# Editing a minibinder against a Sphingomonas GAF domain-containing protein

Target sequence: MGITFYTPPPEPNDEPDRARAVVASGALEVIDDPELNALVERARALLGTSMAAVSIVHEEWQYLIAAVGLKPGVYGRRTSFCGHAVAGQSDMFLVPDAGVDPRFAGNPAVVDGMLRFYVGAVLRNDDGQPLGALCAFDPLPRTSLTPRQEQQFRELSRTVMKRVAELRELVNG

Starting binder: MYEEHKELLERALELDRERGSVSLYIGSLIEEDENRELVEDFLDSGDEEKFEEVRERAKEYNFNQ

Backbone model:
Amino acid sequence: MGITFYTPPPEPNDEPDRARAVVASGALEVIDDPELNALVERARALLGTSMAAVSIVHEEWQYLIAAVGLKPGVYGRRTSFCGHAVAGQSDMFLVPDAGVDPRFAGNPAVVDGMLRFYVGAVLRNDDGQPLGALCAFDPLPRTSLTPRQEQQFRELSRTVMKRVAELRELVNG
Amino acid sequence: MYEEHKELLERALELDRERGSVSLYIGSLIEEDENRELVEDFLDSGDEEKFEEVRERAKEYNFNQ
């Protein structure tokens, strides 16, 4: 049997409109942007995690368009934590220890020892559509963020979205 | 990124319904030729031993960078 049970991300109620917003954002066209890479590194340093990324959730995938501690690229949506972040109602999604969380204890990334702590600050366009998350994560559990860390992490997520908008304008201009 | 290897990634999604987490490991692994050849070999055969090889390569290649 060997089956591990985990809760895949639910589909957001407004997925067709969200998917159109992702495409319109231009985020999926971003390749190796030095400013996004620097923002991801700042998030990792702020929170003291081993990994951080800008993750864009689209169709069956999450696209890590900037990452530190792991390779940027395409990873599955069904096993993603960022998929939960975009499906929720909050601007933050926090899992202090995925190993004891019933939604995630059976997740392949958790079972393989790659991830116990996750926090994501949801990336929203001007219309409020969630496109993905600026996230930070660790193979070891952690306590929650301090109020200062949370404030600065949220500010970084807004700066990420400003950069994505700038990059879109450069392509369209 | 996605467009360059779209057909390979779509094949991986078909297997996800049967094997669960195939897409967790394959995505960014396929950007290097040697890793992509390993993934293609697994997808062509469906062999469980080849999936374990892909999984171990992905853990080394994708994470703890």
């Amino acid at each position: 049997m060997g089956i591990t049970f985990y809760t895949p991300p639910p589909e957001p109620n407004d997925e067709p409109d969200r998917a159109r917003a992702v495409v319109a954002s231009g985020a999926l066209e971003v390749i190796d942007d030095p400013e996004l890479n620097a923002l991801v590194e700042r998030a990792r340093a702020l929170l003291g995690t081993s990994m951080a990324a800008v993750s864009i959730v689209h169709e069956e995938w999450q696209y890590l368009i900037a990452a530190v501690g792991l390779k940027p690229g395409v990873y599955g949506r069904r096993t993603s934590f960022c998929g939960h972040a975009v499906a929720g109602q909050s601007d933050m999604f926090l899992v202090p220890d995925a190993g004891v969380d019933p939604r995630f204890a059976g997740n392949p990334a958790v079972v393989d020892g790659m991830l116990r702590f996750y926090v994501g600050a949801v990336l929203r366009n001007d219309d409020g559509q969630p496109l993905g998350a600026l996230c930070a994560f660790d193979p070891l559990p952690r306590t929650s963020l301090t109020p200062r860390q949370e404030q600065q992490f949220r500010e970084l997520s807004r700066t990420v979205m400003k950069r994505v908008a700038e990059l879109r304008e450069l392509v369209n201009g | 990124m996605y467009e360059e290897h779209k057909e390979l990634l779509e094949r991986a999604l078909e297997l996800d319904r049967e094997r669960g987490s195939v897409s967790l490991y394959i995505g960014s692994l396929i950007e290097e030729d040697e890793n992509r050849e390993l993934v293609e070999d697994f997808l062509d055969s469906g062999d469980e031993e080849k999936f374990e090889e892909v999984r171990e390569r992905a853990k080394e290649y994708n994470f703890n960078q």

All structures and outcomes here come from computational prediction, not from experiment.

## Glycine 27 to leucine

Q: The starting binder is the first reference. What does leucine at position 27, in its second helix, do?

A: It is expected to reduce affinity sharply. Gly27 only grazes target Val74, and with leucine no reliable complex emerges. There is probably too little room for a bulky side chain.

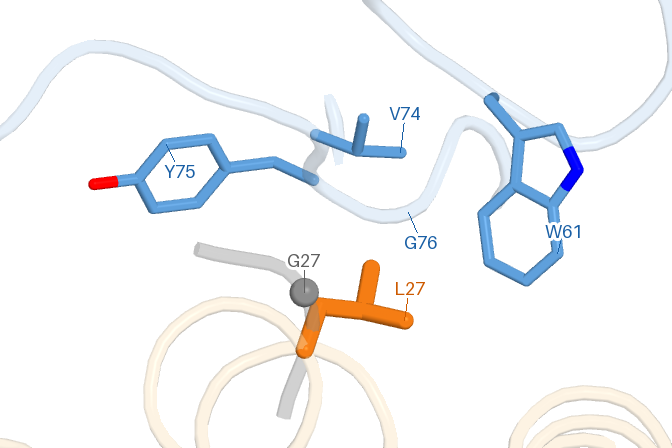
Glycine 27 to leucine near target Val74 and Tyr75, with the old residue gray, the new orange and the target blue. In every panel, a dashed line is a polar contact in that particular model; only those that persist from model to model count as bonds in the text.

## Leucine 13 to glutamate

Q: How does an acidic residue fare here in the first helix?

A: The edit is expected to reduce affinity. Like leucine, glutamate lies against target Glu60 and Trp61, but it brings negative charge close to Glu60. Repulsion likely outweighs a new hydrogen bond from binder Glu52 to the target's Met1 backbone.

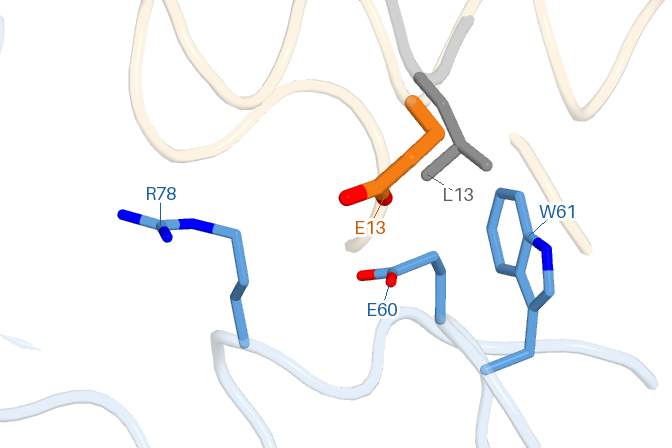
Leucine 13 to glutamate beside target Glu60 and Trp61.

## Leucine 9 to isoleucine, leucine 13 to arginine

Q: What follows from changing these first-helix leucines together?

A: Lower affinity is expected. In the reference, both rest on target Trp61, and Leu13 also meets target Glu60. The variant has no dependable binding arrangement, and neither edit can be singled out.

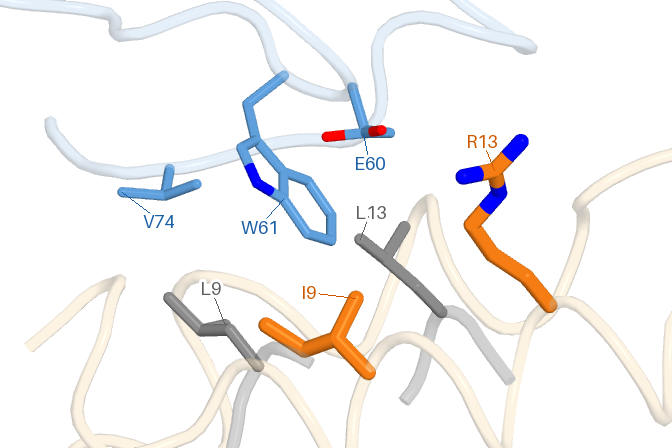
Leucine 9 to isoleucine and leucine 13 to arginine near target Glu60 and Trp61.

## Leucine 24 to phenylalanine, glutamate 32 to aspartate

Q: What comes of pairing a second-helix edit with a loop edit?

A: The pair is expected to enhance affinity and becomes the reference. Phe24 keeps leucine's contacts with target Pro108 and Ala109 and also reaches Thr79 and Met114. Binder Tyr25 now settles against target Pro108 and Asp112. Neither residue at position 32 steadily contacts the target, so fuller coverage of a largely nonpolar patch by Phe24 is the likelier cause, though unproven.

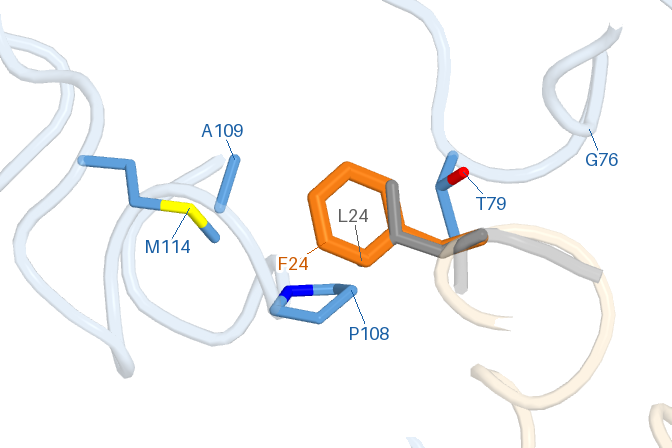
Leucine 24 to phenylalanine among target Thr79, Pro108, Ala109 and Met114.

## Leucine 9 to tyrosine, serine 23 to asparagine

Q: How do these larger side chains in the first and second helices fare?

A: Together they are expected to reduce affinity. Tyr9 adds target Val74 to leucine's contact with Trp61. Asn23 still touches Trp61 but loses serine's backbone-to-backbone hydrogen bond with target Gly76. That loss may matter, although the edits are not separated.

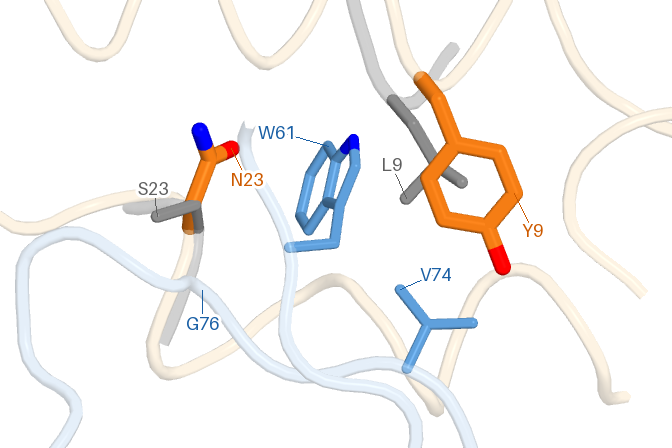
Leucine 9 to tyrosine and serine 23 to asparagine near target Trp61, Val74 and Gly76.

## Isoleucine 30 to valine

Q: What does trimming this second-helix side chain do?

A: Affinity is expected to stay about the same, and the reference stands. Neither residue makes lasting contact with the target, and this conservative swap probably disturbs the binder little.

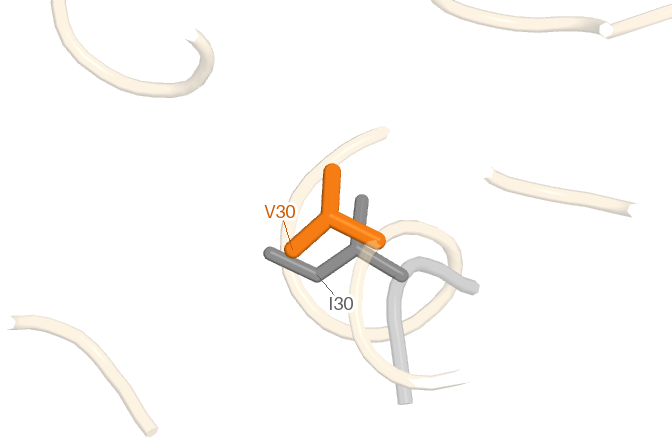
Isoleucine 30 to valine, with no target residue close enough to show.

## Asparagine 62 to tyrosine

Q: How does an aromatic ring fare here in the fourth helix?

A: The model expects it to reduce affinity. Tyr62 preserves asparagine's backbone hydrogen bond with target Lys71 and its contact with Tyr75, while binder Ser28 gains a hydrogen bond to the target's Val74 backbone. These contacts leave the decline unexplained.

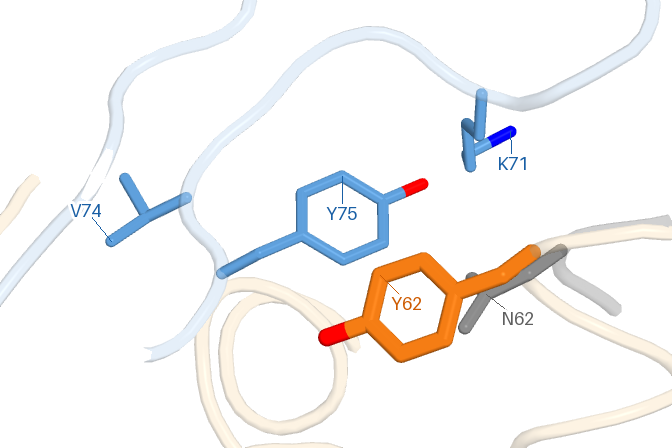
Asparagine 62 to tyrosine beside target Lys71 and Tyr75.

## Glutamate 18 to methionine

Q: What happens when the first helix gives up this charge?

A: A reduction in affinity is expected. Neither residue steadily touches the target, but binder Met1 loses its contact with target Val74. Any effect is presumably indirect.

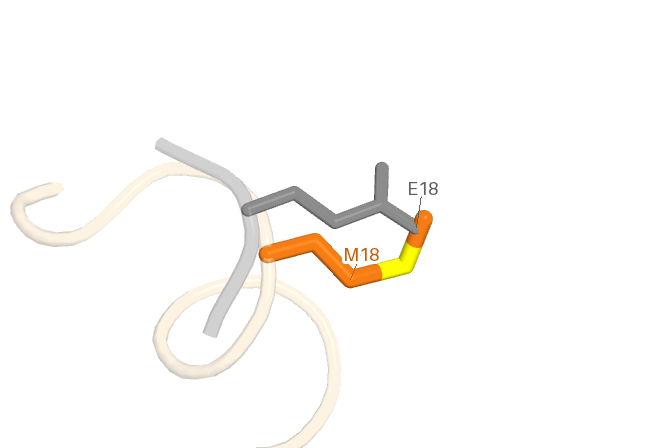
Glutamate 18 to methionine, with no target residue near enough to draw.

## Serine 23 to arginine

Q: How does a long, basic side chain fare in the second helix?

A: This variant is expected to reduce affinity. Arg23 stays on target Trp61 and forms a salt bridge with Glu60, but approaches the similarly charged Arg78. The backbone bond to target Gly76 disappears, as does binder Gly20's hydrogen bond to target Tyr6. Those costs apparently outweigh both the bridge and a new contact between binder Leu9 and target Val74.

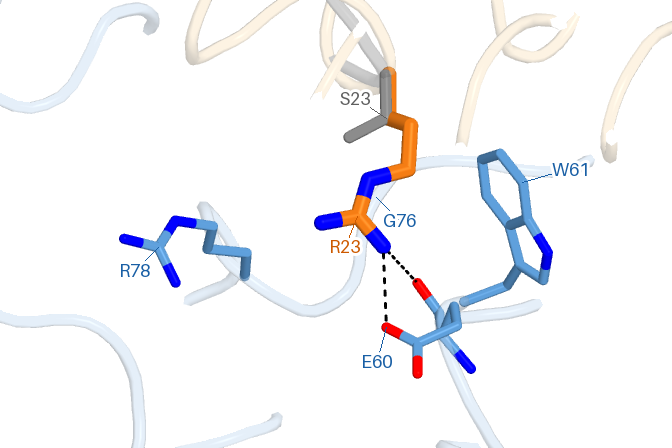
Serine 23 to arginine among target Glu60, Trp61, Gly76 and Arg78.

## Serine 23 to threonine

Q: What does an added methyl group do at the same position?

A: Threonine is expected to enhance affinity and is carried forward. It keeps serine's contact with target Trp61 and the backbone bond to Gly76, which asparagine and arginine both lose. The methyl may improve the fit, but no new contact accounts for the gain.

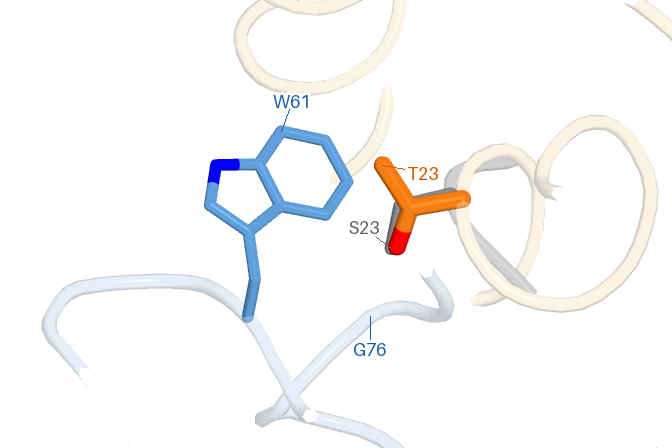
Serine 23 to threonine beside target Trp61 and Gly76.

## Serine 28 to proline

Q: What is the effect of proline here in the second helix?

A: Enhanced affinity is expected, making this variant the reference. Ser28 hydrogen-bonds to target Tyr75 and the Pro72 backbone, whereas proline rests against Lys71 and Tyr75. Binder Asn62 loses contact with target Tyr75, and binder Gln65 with target Lys71. Proline often destabilizes helices, but here its rigid, nonpolar ring may fit well enough to repay these losses.

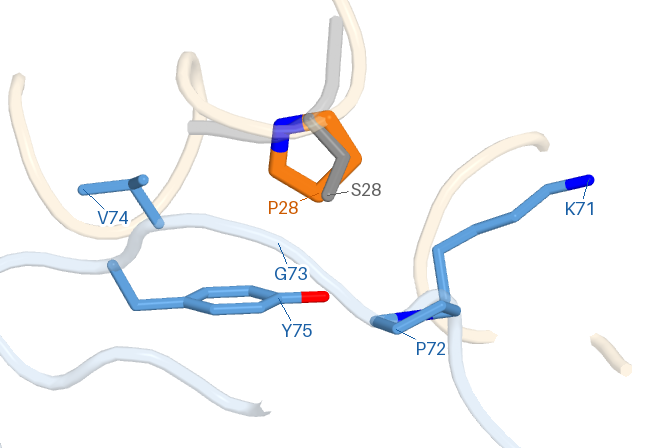
Serine 28 to proline near target Lys71, Pro72 and Tyr75.

## Leucine 9 to lysine

Q: How does a positive charge fare at this first-helix position?

A: Little change in affinity is expected, so Leu9 stays. Lysine retains target Trp61 and adds Val74, perhaps using its hydrocarbon stem as leucine would. Binder Met1 leaves target Gly73 and Val74, while binder Tyr2 trades target Trp61 for Leu28, Ile31 and a hydrogen bond to the Val30 backbone. Gains and losses seem to balance.

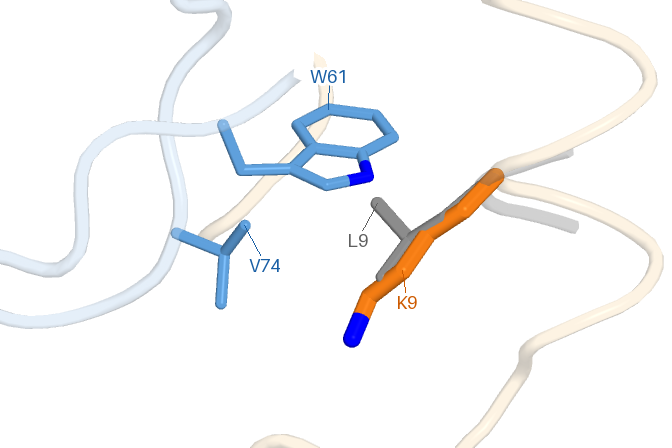
Leucine 9 to lysine beside target Trp61 and Val74.

## Arginine 19 to leucine

Q: What does a nonpolar residue do at the end of the first helix?

A: It is expected to leave affinity essentially unchanged and is not adopted. Arginine brushes target Gly2 and Thr4, and leucine brushes Gly2 and Ile3. Such glancing contacts probably contribute little.

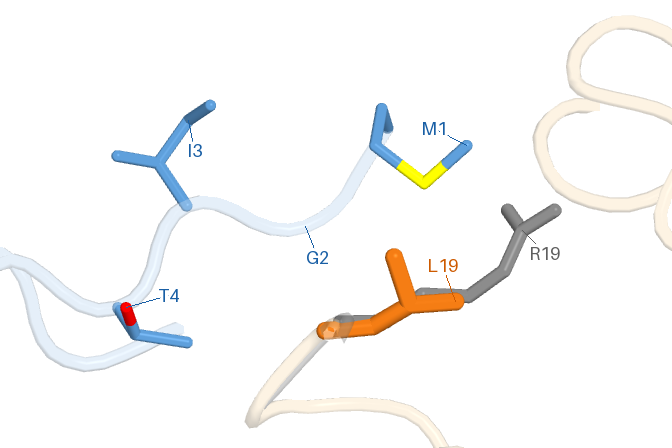
Arginine 19 to leucine near target Gly2, Ile3 and Thr4.

## Threonine 23 to phenylalanine, glycine 27 to tyrosine

Q: How does the second helix respond to these aromatic residues?

A: They are expected to reduce affinity greatly. Phe23 lies against target Trp61 and Gly76 but lacks threonine's backbone bond. Tyr27 presses on target Val74 and Tyr75, where glycine only skims Val74. Binder Gln65 regains target Lys71, while binder Tyr2 loses target Tyr63. Crowding would fit the earlier variants at both positions, though neither edit is isolated.

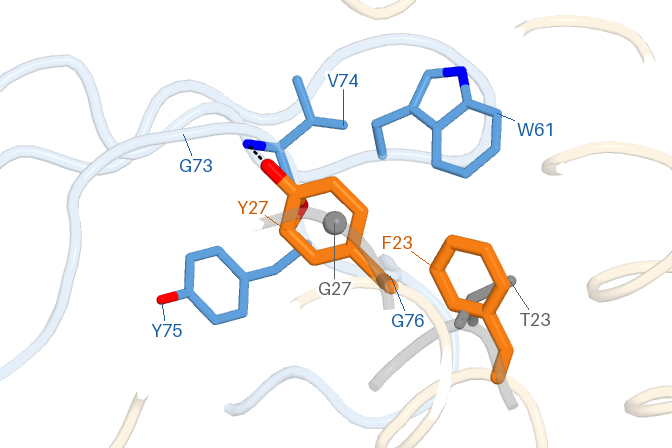
Threonine 23 to phenylalanine and glycine 27 to tyrosine along target Trp61, Val74, Tyr75 and Gly76.

## Arginine 55 to lysine

Q: What follows from exchanging basic residues in the fourth helix?

A: Affinity is expected to hold roughly steady, and Arg55 remains. Arginine forms a salt bridge with target Asp112, while lysine merely grazes target Met1. The bridge therefore appears dispensable, at least with positive charge retained.

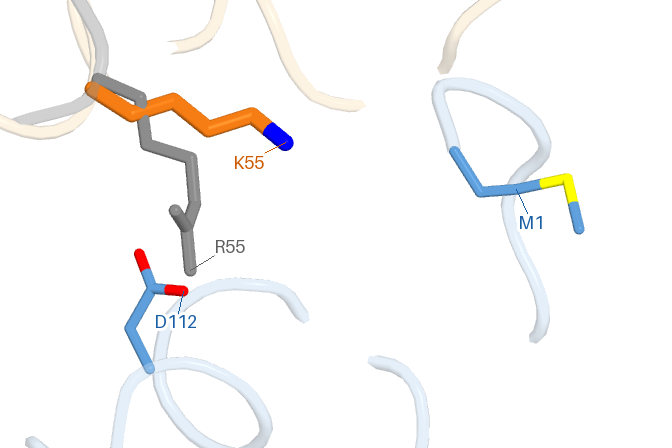
Arginine 55 to lysine with target Met1 and Asp112.

## Leucine 9 to isoleucine, arginine 55 to methionine

Q: What do these edits in the first and fourth helices do together?

A: A large reduction in affinity is expected. Leu9 rests on target Trp61 and Arg55 pairs with target Asp112, but the variant yields no trustworthy complex. Both variants containing Ile9 share this problem, hinting that branching near the backbone fits poorly, yet each carries another edit.

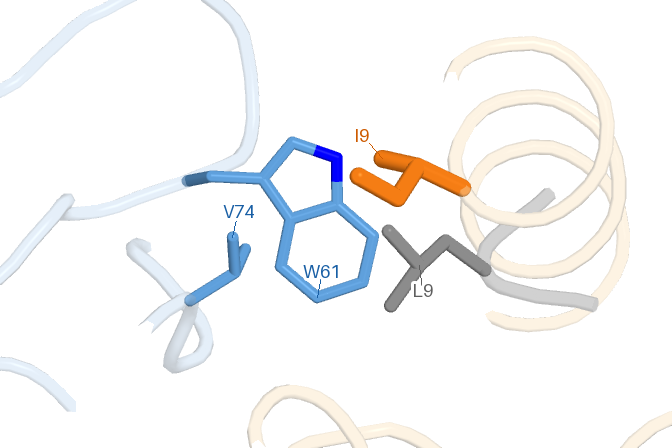
Leucine 9 to isoleucine near target Trp61 and Val74.

## Glycine 20 to methionine, phenylalanine 24 to leucine

Q: What happens when a loop edit accompanies the return of Leu24?

A: The combination is expected to reduce affinity substantially. Met20 loses glycine's backbone hydrogen bond to target Tyr6 and makes no steady contact. Leu24 keeps target Pro108 and Ala109 but gives up Thr79 and Met114, and binder Tyr25 no longer nestles against target Pro108 and Asp112. This reverses the packing gained with Phe24, though Met20 may also contribute.

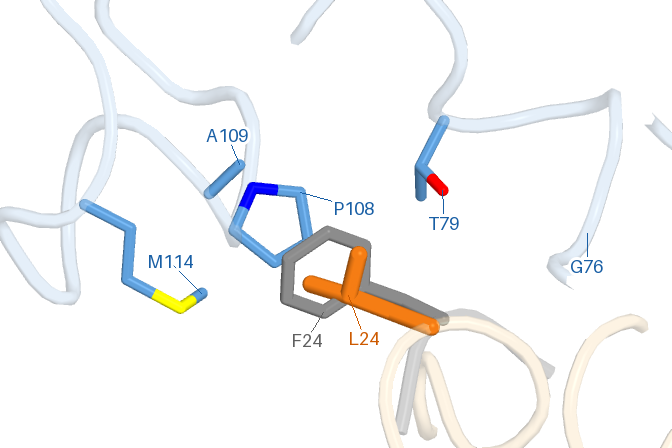
Phenylalanine 24 to leucine among target Thr79, Pro108, Ala109 and Met114.

## The final design

The best design combines serine 23 to threonine, leucine 24 to phenylalanine, serine 28 to proline and glutamate 32 to aspartate. Its interface is confidently modelled, and its expected affinity is far higher than the starting binder's.

Final binder: MYEEHKELLERALELDRERGSVTFYIGPLIEDDENRELVEDFLDSGDEEKFEEVRERAKEYNFNQ

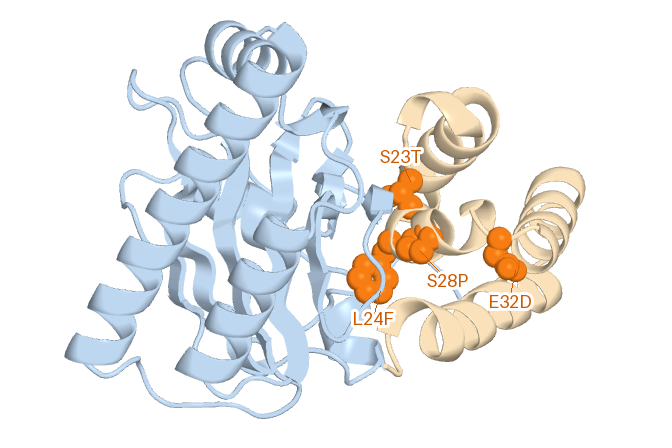
The final complex, with the target pale blue, the binder pale orange and side chains that differ from the start as orange spheres.

## What the predictions favor

The predictions favor a closely fitting second helix. Binder position 23 suits a small residue, preferably threonine, that touches target Trp61 and preserves the backbone bond to Gly76. Position 24 appears to want an aromatic ring spanning target Thr79, Pro108, Ala109 and Met114. Glycine is favored at 27, and proline at 28 against target Lys71 and Tyr75.

Around this helix, binder Leu9 and Leu13 cover target Trp61, with lysine tolerated at 9. Binder Gly20 bonds to target Tyr6, Tyr25 to target Asp112, and Asn62 to target Lys71, while binder Phe63 meets target Leu70, Tyr75 and Met114. Position 55 accepts arginine or lysine.

The predictions disfavor bulk at binder positions 23 and 27, negative charge at 13 beside target Glu60, tyrosine at 62 and methionine at 18. Isoleucine at 9 and methionine at 20 or 55 are also suspect, although they appear only alongside other edits.